# Shaping a nanobody against phosphoribosyl-ATP pyrophosphatase

This site on phosphoribosyl-ATP pyrophosphatase from Betaproteobacteria sets acidic and basic side chains beside hydrophobic helix surfaces and a polar loop. A binder has to cover the greasy parts without burying a charge that has no partner. Here the binder is a nanobody, and each mutant is built on the best design so far. All structures and binding effects below are computed predictions, not bench measurements.

Target sequence: MTQSTEDTLLRLAAVIDSRKGGDPDQSYVSRLFHKGDDAVLKKIGEEATEVVLAAKDVRQGGAPSALVGEVADLWFHCLVMLSHFDLSPADVIAELERREGLSGIEEKALRKRREREENGG

Starting nanobody: QVQLVETGGGLVQPGGSLRLSCTASGYTSRKYASNWVRQAPGKGLEWLSGIDGDDGDTYYVDSVKGRFTISRDNAKNTLYLQMNSLQPDDTAVYFCARKHQASVNGKFDYWGQGTQVTVSS

The predicted pose of the binder on its target:
């Protein structure tokens, strides 16, 4: 049985979510939740900076795998943040998909309005 | 490549103290949590204590709380474990180990060779 990349992200998000009421002495993620959302927000800012630094390093011959690591760190803490606000990576993917198909959504809305106007005659 | 080297083990009488050191060579990201783990003769690995990579939060297994103190010196790239009130059942090989803190499953990526601590009268 193969797993999609989306299933992997959703599974990781579910494990992160399961640590919300956990013992801060037992896991890093439980400690982040215990400290409150400012701790997670601080991590996101730091990881974003590390992504920039790793990208600059790759331009100078640094390892591309280091950039992948920094992006993974940023994604991880974004998943923690999303969980803190009762959101998931599915919500983010849905938003990105909506942006990609925005003209289709607008077209459907316009078609529905025309159909209502025509039902009168 | 990261290498971890522990020192400071030895023979000590019950009630005594030791301070273990673990010096890292090679690249070490502040995103790695540093940990102490021990293995008593004929037993499995037992996690003891950890310190988060960037903010320095510490946590301990209950059996060593109040007796053991983890600390680090980032300038020297060195992790410490101060062990007080040692008892014969603390006899073990003590390892330092590092795991990426942006994970939920706690896999250790790097291990030292270990240092022997023997507590006997």
């Amino acid at each position: 049985m193969t797993q999609s990349t989306e299933d992997t992200l959703l599974r990781l998000a579910a494990v992160i979510d399961s640590r919300k009421g956990g013992d801060p002495d037992q896991s890093y993620v439980s400690r982040l939740f215990h400290k409150g959302d400012d701790a997670v927000l601080k991590k996101i800012g730091e990881e974003a900076t590390e992504v920039v630094l790793a990208a600059k390093d790759v331009r100078q011959g640094g390892a591309p795998s280091a950039l992948v690591g920094e992006v993974a760190d940023l994604w991880f803490h974004c998943l923690v943040m999303l969980s803190h606000f009762d959101l998931s990576p599915a919500d983010v993917i849905a938003e990105l998909e909506r942006r990609e198909g925005l003209s289709g959504i607008e077209e459907k809305a316009l078609r529905k309005r025309r159909e209502r106007e025509e039902n009168g005659g | 490549q990261v290498q971890l080297v522990e020192t400071g083990g030895g023979l000590v009488q019950p009630g005594g103290s030791l301070r273990l050191s673990c010096t890292a060579s090679g690249y070490t990201s502040r995103k790695y949590a540093s940990n102490w783990v021990r293995q008593a003769p004929g037993k499995g690995l037992e996690w003891l204590s950890g310190i988060d990579g960037d903010d320095g939060d510490t946590y301990y297994v209950d059996s060593v709380k109040g007796r053991f103190t983890i600390s680090r010196d980032n300038a020297k790239n060195t992790l410490y474990l101060q062990m007080n009130s040692l008892q014969p059942d603390d006899t073990a090989v003590y390892f330092c180990a590092r795991k990426h803190q942006a994970s939920v499953n706690g896999k250790f990526d790097y291990w030292g060779q270990g240092t022997q601590v023997t507590v006997s009268s």

Numbering runs sequentially along each chain and follows no antibody scheme. At the start, the nanobody's CDR1 loop faces target acids, CDR2 reaches target lysines and the polar loop, and CDR3 lies against the helices.

## D57→S/Y59→R/V104→Y

Relative to the starting design, D57→S/Y59→R/V104→Y seems to disfavor complex formation. Originally, binder D57 pairs with target K35, binder Y59 rests on target D25 and R31, and binder V104 meets target V15 and F76. The mutant cannot be placed reliably, so no single mutation takes the blame, and all are dropped.

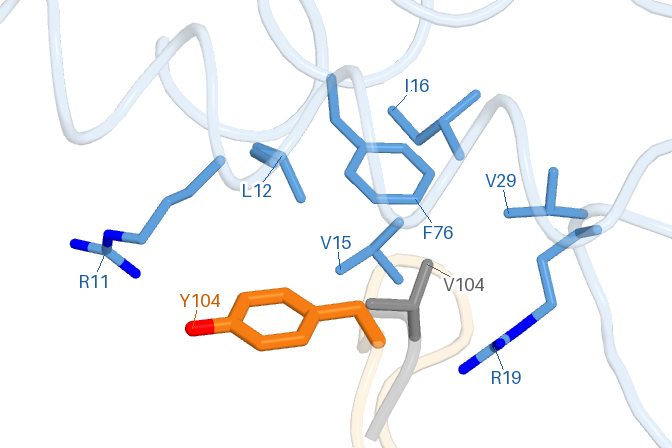
V104→Y near target V15, R19 and F76, with the old side chain gray, the new one orange and target residues blue. Here and below, any dashes link polar atoms that lie close in one sampled model; the text follows the consensus of the predictions, so the two can differ.

## Y59→Q/V104→F

Y59→Q/V104→F likely leaves complex formation about unchanged. Glutamine keeps the contacts with target D25 and R31. Phenylalanine adds target L12 and I16 to valine's partners but loses a backbone hydrogen bond to target R19, while binder K31 stops packing against target D73. Gains and losses may cancel, and the starting design stays.

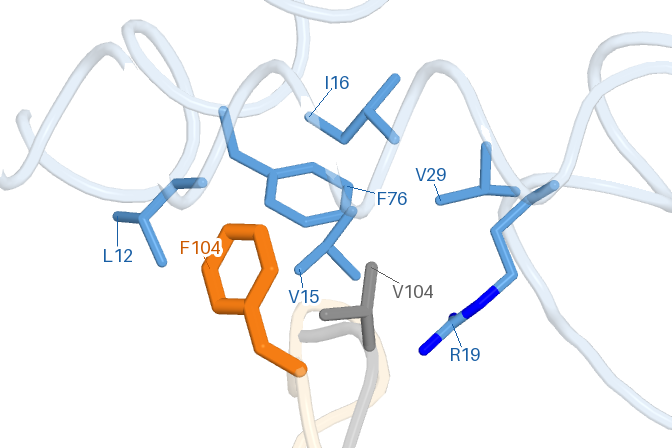
V104→F among target L12, V15, I16 and F76.

## T58→I/Y59→W/V104→T

Let's talk about T58→I/Y59→W/V104→T, which is predicted to hurt binding. Binder T58 has no consistent partner to lose. Tryptophan might crowd target D25 and R31, and threonine brings a hydroxyl toward nonpolar target V15 and F76. Without a dependable model these remain guesses, and the mutant is set aside.

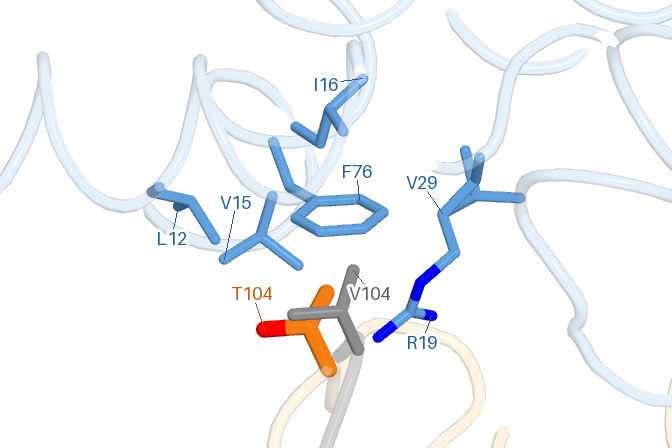
V104→T beside target V15, R19 and F76.

## Y59→F

For Y59→F, predicted affinity is similar to that of the starting design. Either ring lies against target D25 and R31, suggesting that the hydroxyl contributes little here. The mutation is not carried forward.

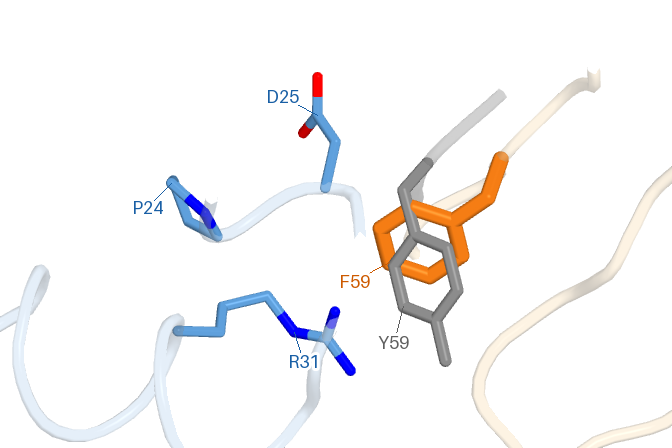
Y59→F with target P24, D25 and R31.

## D54→R/T58→I/S103→T

D54→R/T58→I/S103→T likely gives a binder on par with the starting design. Binder D54 pairs with target K43 but sits near the like charge of target E46. Arginine instead bridges to target E46, E47 and E50, while binder D55 inherits both the old attraction and the old repulsion.

Binder I58 finds no lasting partner, and binder T103 only grazes target V29 and F76. The extra salt bridges may barely repay the cost of shedding water. The starting design stays.

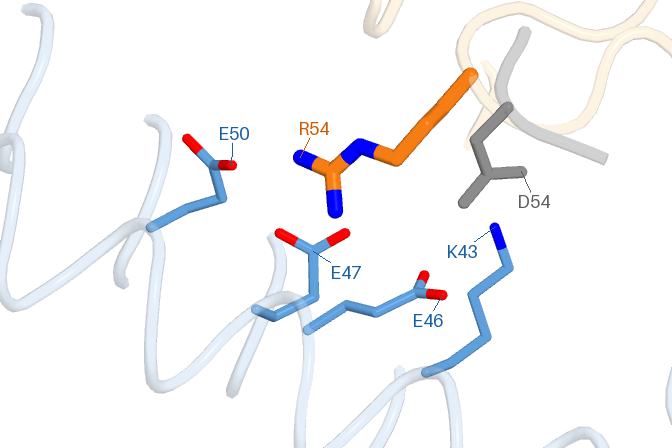
D54→R near target K43, E46, E47 and E50.

## D57→G/A102→Y

With D57→G/A102→Y, predicted affinity rises. In CDR3, binder A102 reaches only target F76. Tyrosine fits against target Y28, D73, F76 and H77 and hydrogen-bonds to target K43 and E47. A ring with a polar tip suits this mix of aromatic and charged neighbors.

Glycine gives up the salt bridge to target K35, and binder K31 gains one to target E50. The tyrosine's contacts are suggestive, but neither mutation is tested alone. Both enter the best design so far.

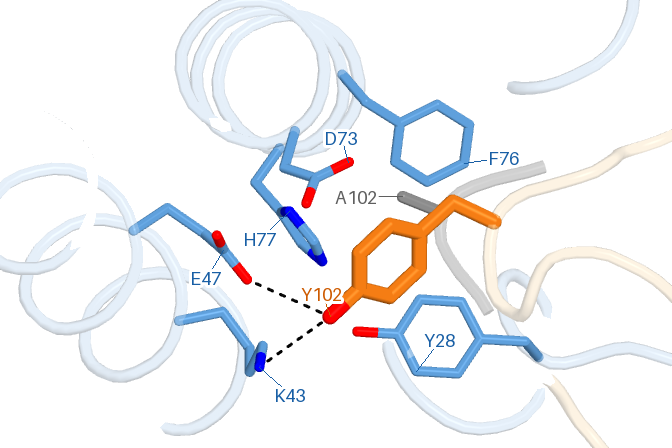
A102→Y among target Y28, K43, E47, D73, F76 and H77.

## Y102→R/V104→K

Against the best design so far, Y102→R/V104→K seems to strongly disfavor complex formation. No trustworthy bound arrangement emerges. Arginine removes the ring beside target Y28 and F76, and lysine puts a charge where valine meets target L12, V15 and F76. Either could be costly, and neither is kept.

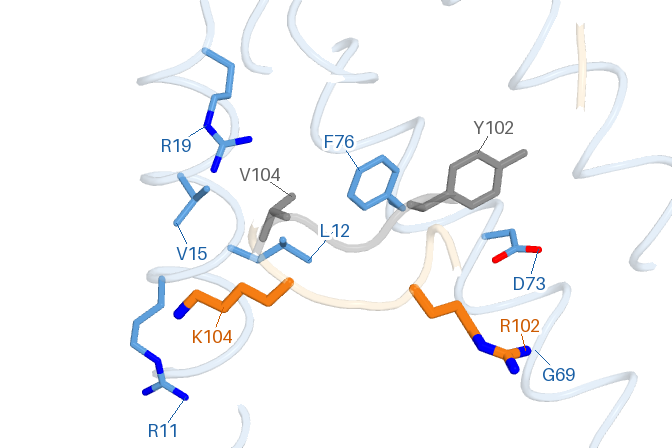
Y102→R/V104→K laid onto the earlier design's pose, near target L12, V15, D73 and F76.

## N105→Y

N105→Y likely favors complex formation. This CDR3 asparagine has no steady partner, whereas tyrosine covers target L12 and V15, plausibly burying more hydrophobic surface.

The wider interface shifts too. Binder T58 gains a backbone hydrogen bond to target R31, and binder Y59 spreads onto target Q26 and S27. Binder D52 and D55 lose their respective salt bridges to target R31 and K35, and binder Q101 leaves target Y28. The benefit may therefore be partly indirect. This mutant becomes the best design so far.

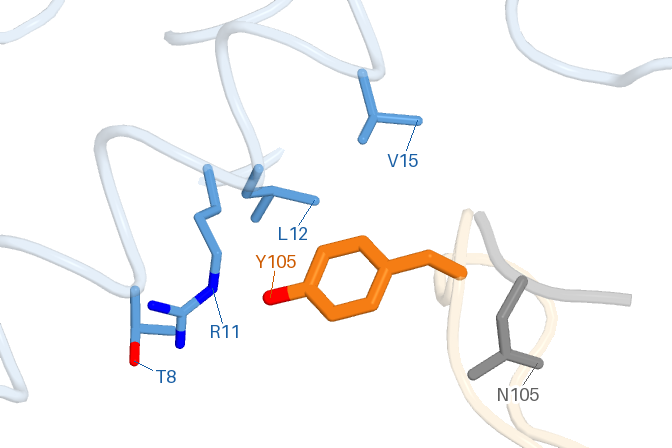
N105→Y beside target T8, R11, L12 and V15.

## Y32→D/D52→T/Y59→F

Next comes Y32→D/D52→T/Y59→F, which is predicted to help binding. Binder position 32 has no stable contact before or after, and position 52 loses only a glancing touch with target Y28. Phenylalanine keeps tyrosine's footprint on target D25 through Y28 and R31, while binder Y105 eases off target V15. These contacts do not explain the gain. All three mutations carry forward.

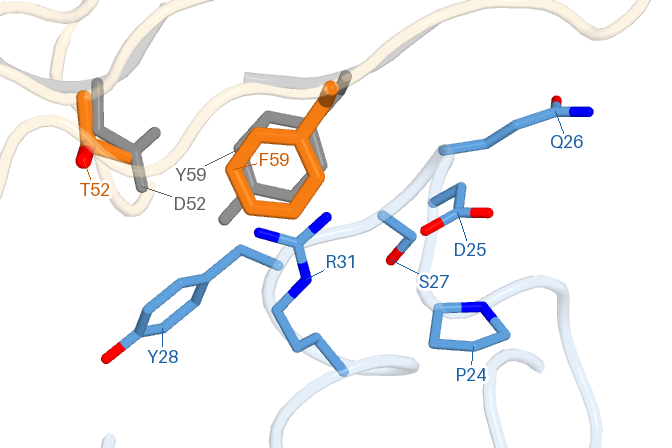
Y59→F and D52→T near target D25, Q26, S27, Y28 and R31.

## F59→H/Y105→F

For F59→H/Y105→F, predicted affinity is far lower than for the best design so far. Histidine offers a smaller, more polar ring to the target loop around Q26, and phenylalanine removes a hydroxyl near target L12 and V15. The mutant's placement is too uncertain to separate these effects, and it is discarded.

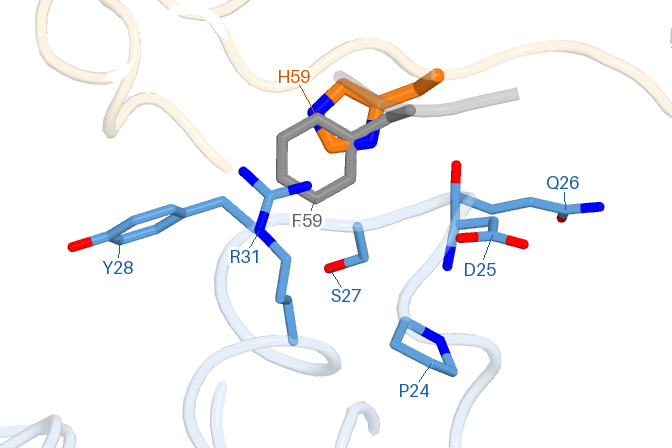
F59→H by target D25, Q26, S27, Y28 and R31.

## F59→V

F59→V likely makes a much poorer binder than the best design so far. The new contacts cannot be read reliably, but this mutation isolates binder position 59. A short, branched valine probably cannot span target D25 through Y28 and R31 as the flat ring does. Phenylalanine stays.

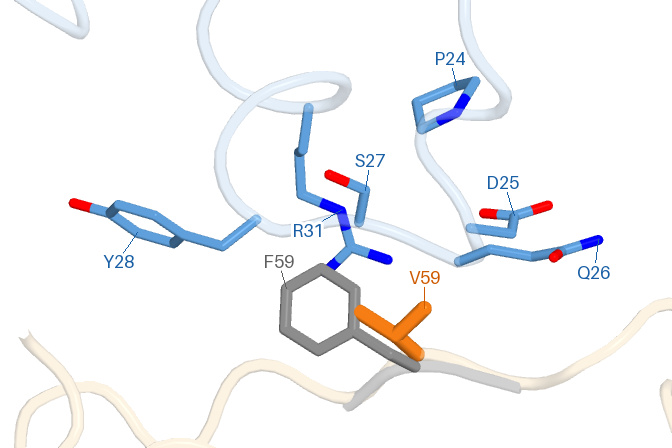
F59→V laid onto the earlier design's pose, with target D25, Q26, Y28 and R31.

## F59→Q/V104→A

With F59→Q/V104→A, expected affinity falls sharply. The model settles on no clear complex. Alanine offers less surface to target V15 and F76, and glutamine removes the ring from the target loop. Glutamine is tolerated in the earlier Y59→Q/V104→F mutant, but the ring now has a broader footprint and may be harder to replace. Both mutations are dropped.

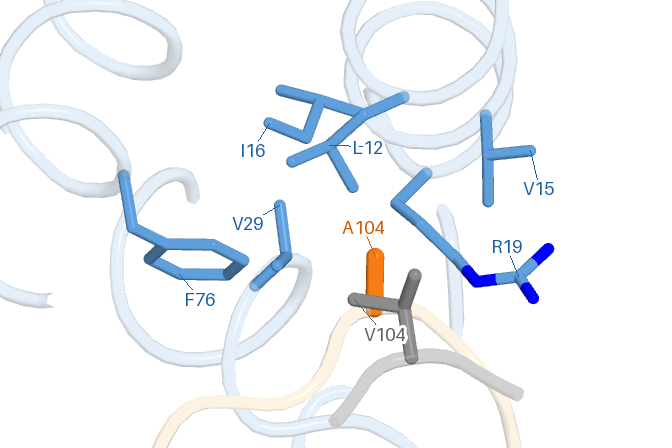
V104→A near target V15, R19 and F76.

## F59→T/Y102→I/Y105→I

Compared with the best design so far, F59→T/Y102→I/Y105→I appears to disfavor complex formation heavily. Three rings become smaller, branched side chains, and the bound geometry is unresolved. Threonine probably covers less of the target loop, and binder I102 has no hydroxyl for target K43 and E47. None is retained.

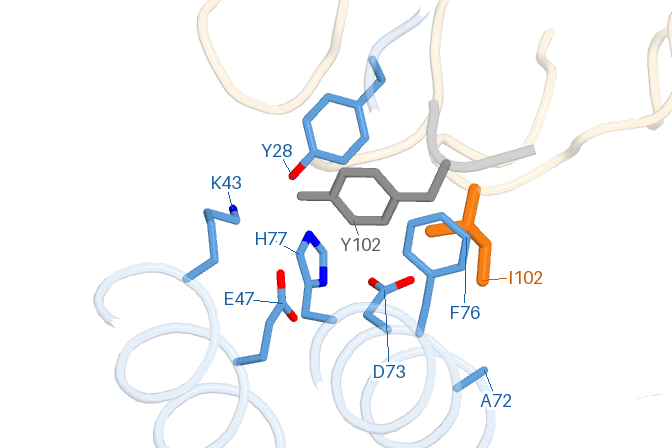
Y102→I among target Y28, K43, E47 and F76.

## V104→Y

V104→Y likely disfavors complex formation by a wide margin. Tyrosine lies against target L12 and V15, losing valine's contact with target F76 and its backbone hydrogen bond to target R19.

Size alone is a doubtful explanation, since phenylalanine is tolerated in Y59→Q/V104→F, where it loses the same bond but keeps target F76. The added hydroxyl, or crowding by the CDR3 tyrosines acquired since, may make the difference. Valine stays.

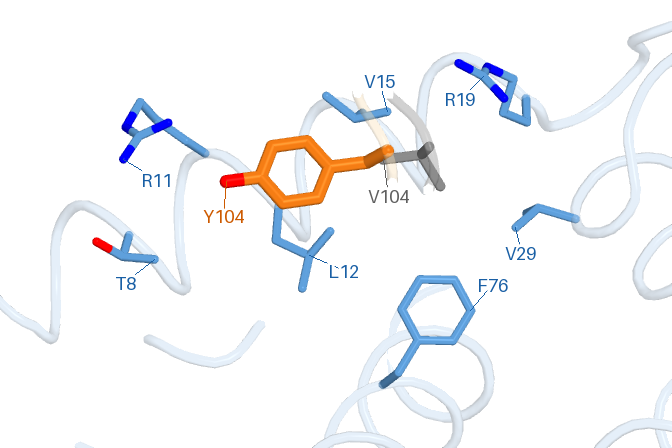
V104→Y with target L12, V15, R19 and F76.

## F59→M/Y102→H/Y105→E

Consider F59→M/Y102→H/Y105→E, which is predicted to hurt binding badly. With no reliable complex, the reasons are tentative. Methionine lacks a flat face for the target loop, histidine may fall short of target K43 and E47, and glutamate brings charge toward target L12 and V15. The mutant is dropped.

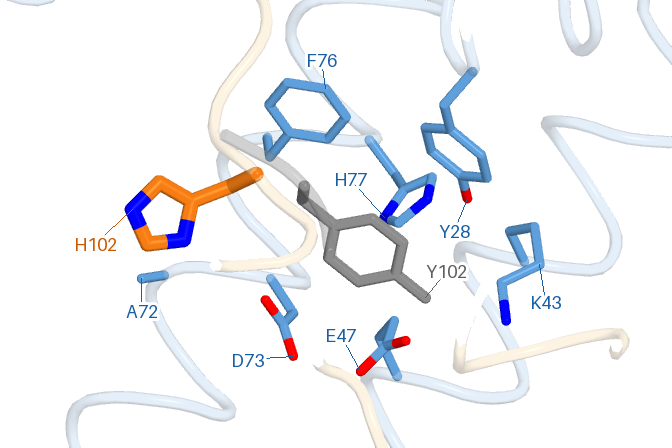
Y102→H near target Y28, K43, E47, F76 and H77.

## F59→M/Y105→H

For F59→M/Y105→H, computed affinity is much lower than for the best design so far. Methionine holds target D25, Q26 and S27 but loses Y28 and R31, and binder T58 loses its backbone bond to that arginine. Histidine gives up tyrosine's light touch on target L12 and V15.

Binder D54 and D55 gain salt bridges to target K43 and R31 respectively, and binder V104 reaches target L12. These apparently do not compensate, and neither mutation is kept.

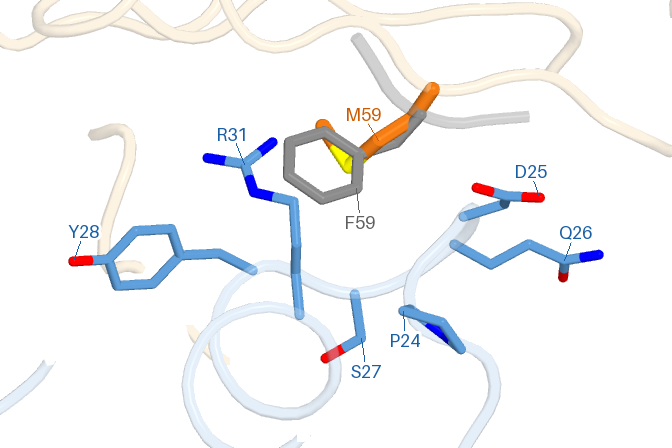
F59→M beside target D25, Q26, S27, Y28 and R31.

## R30→H/H100→Y/Y102→S

R30→H/H100→Y/Y102→S likely yields a far poorer binder than the best design so far. Its position on the target is uncertain. Mostly neutral histidine would weaken binder R30's pairing with target E50, and serine would leave much of the space beside target Y28 and F76 empty. Binder H100 only brushes target D73, so its replacement is hard to judge. All three are discarded.

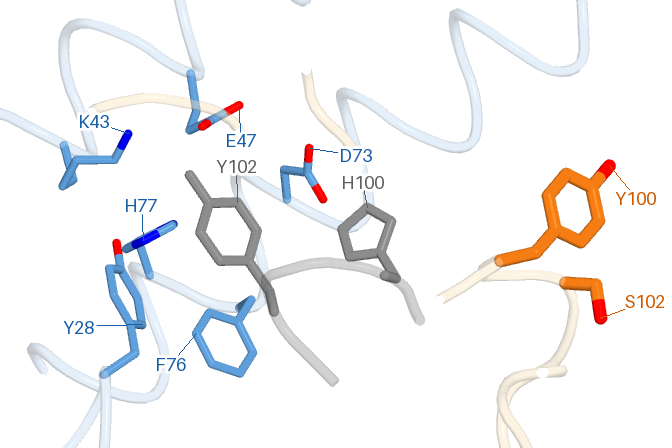
Y102→S and H100→Y laid onto the earlier design's pose, near target Y28, E47, D73 and F76.

## Y105→N

With the reversion Y105→N, predicted affinity falls. Tyrosine by now only skims target L12 and V15, while asparagine makes no lasting contact and binder V104 picks up target L12. These small changes explain little, but the result agrees with the earlier gain from N105→Y. Tyrosine stays.

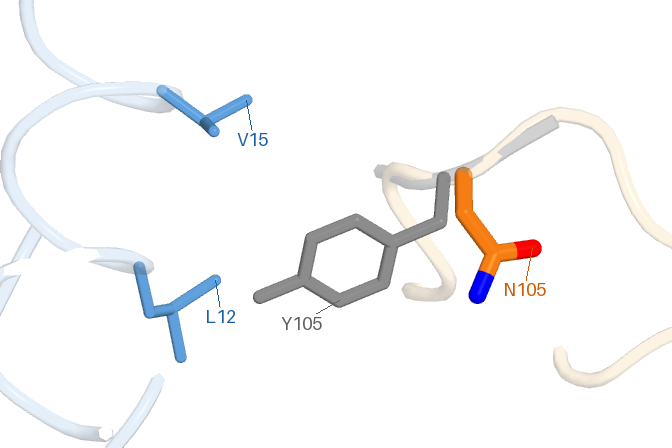
Y105→N next to target L12 and V15.

## What this target wants from a binder

The best design overall carries Y32→D/D52→T/D57→G/Y59→F/A102→Y/N105→Y and is predicted to bind far better than the start.

Final nanobody: QVQLVETGGGLVQPGGSLRLSCTASGYTSRKDASNWVRQAPGKGLEWLSGITGDDGGTFYVDSVKGRFTISRDNAKNTLYLQMNSLQPDDTAVYFCARKHQYSVYGKFDYWGQGTQVTVSS

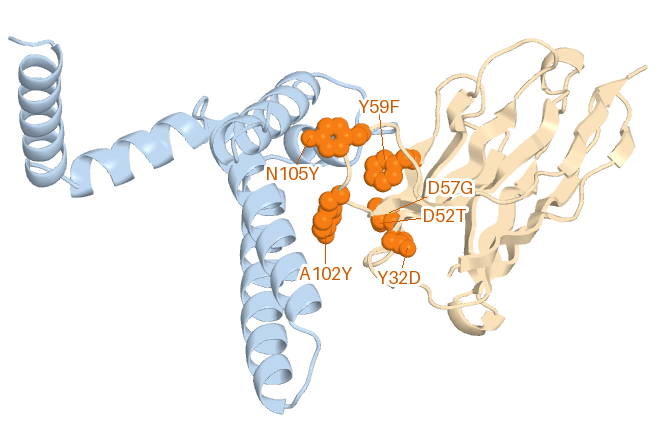
The final complex, with the target pale blue, the binder pale orange and side chains that differ from the start as orange spheres.

The predictions favor two broad aromatic contacts. At binder position 59, phenylalanine or tyrosine spans target D25 through Y28 and R31. At binder position 102, tyrosine combines packing around target F76 with hydrogen bonds to target K43 and E47, though it is never changed alone. Nearby, they favor compact binder V104 against target V15 and F76, and tyrosine over asparagine at binder position 105.

Polar contacts surround this core in the model. Binder R30 pairs with target E50, binder K31 with target E47, E70 and D73, and binder K65 with target D23 and D25. Binder T58 and Y60 add backbone hydrogen bonds to target R31 and D25 respectively.

The predictions argue most directly against valine at binder position 59 and tyrosine at 104. Combined mutations also counsel against shrinking binder Y102 or placing charge beside target L12 and V15. Extra salt bridges are no guarantee of better predicted binding, especially when aromatic packing is lost along the way.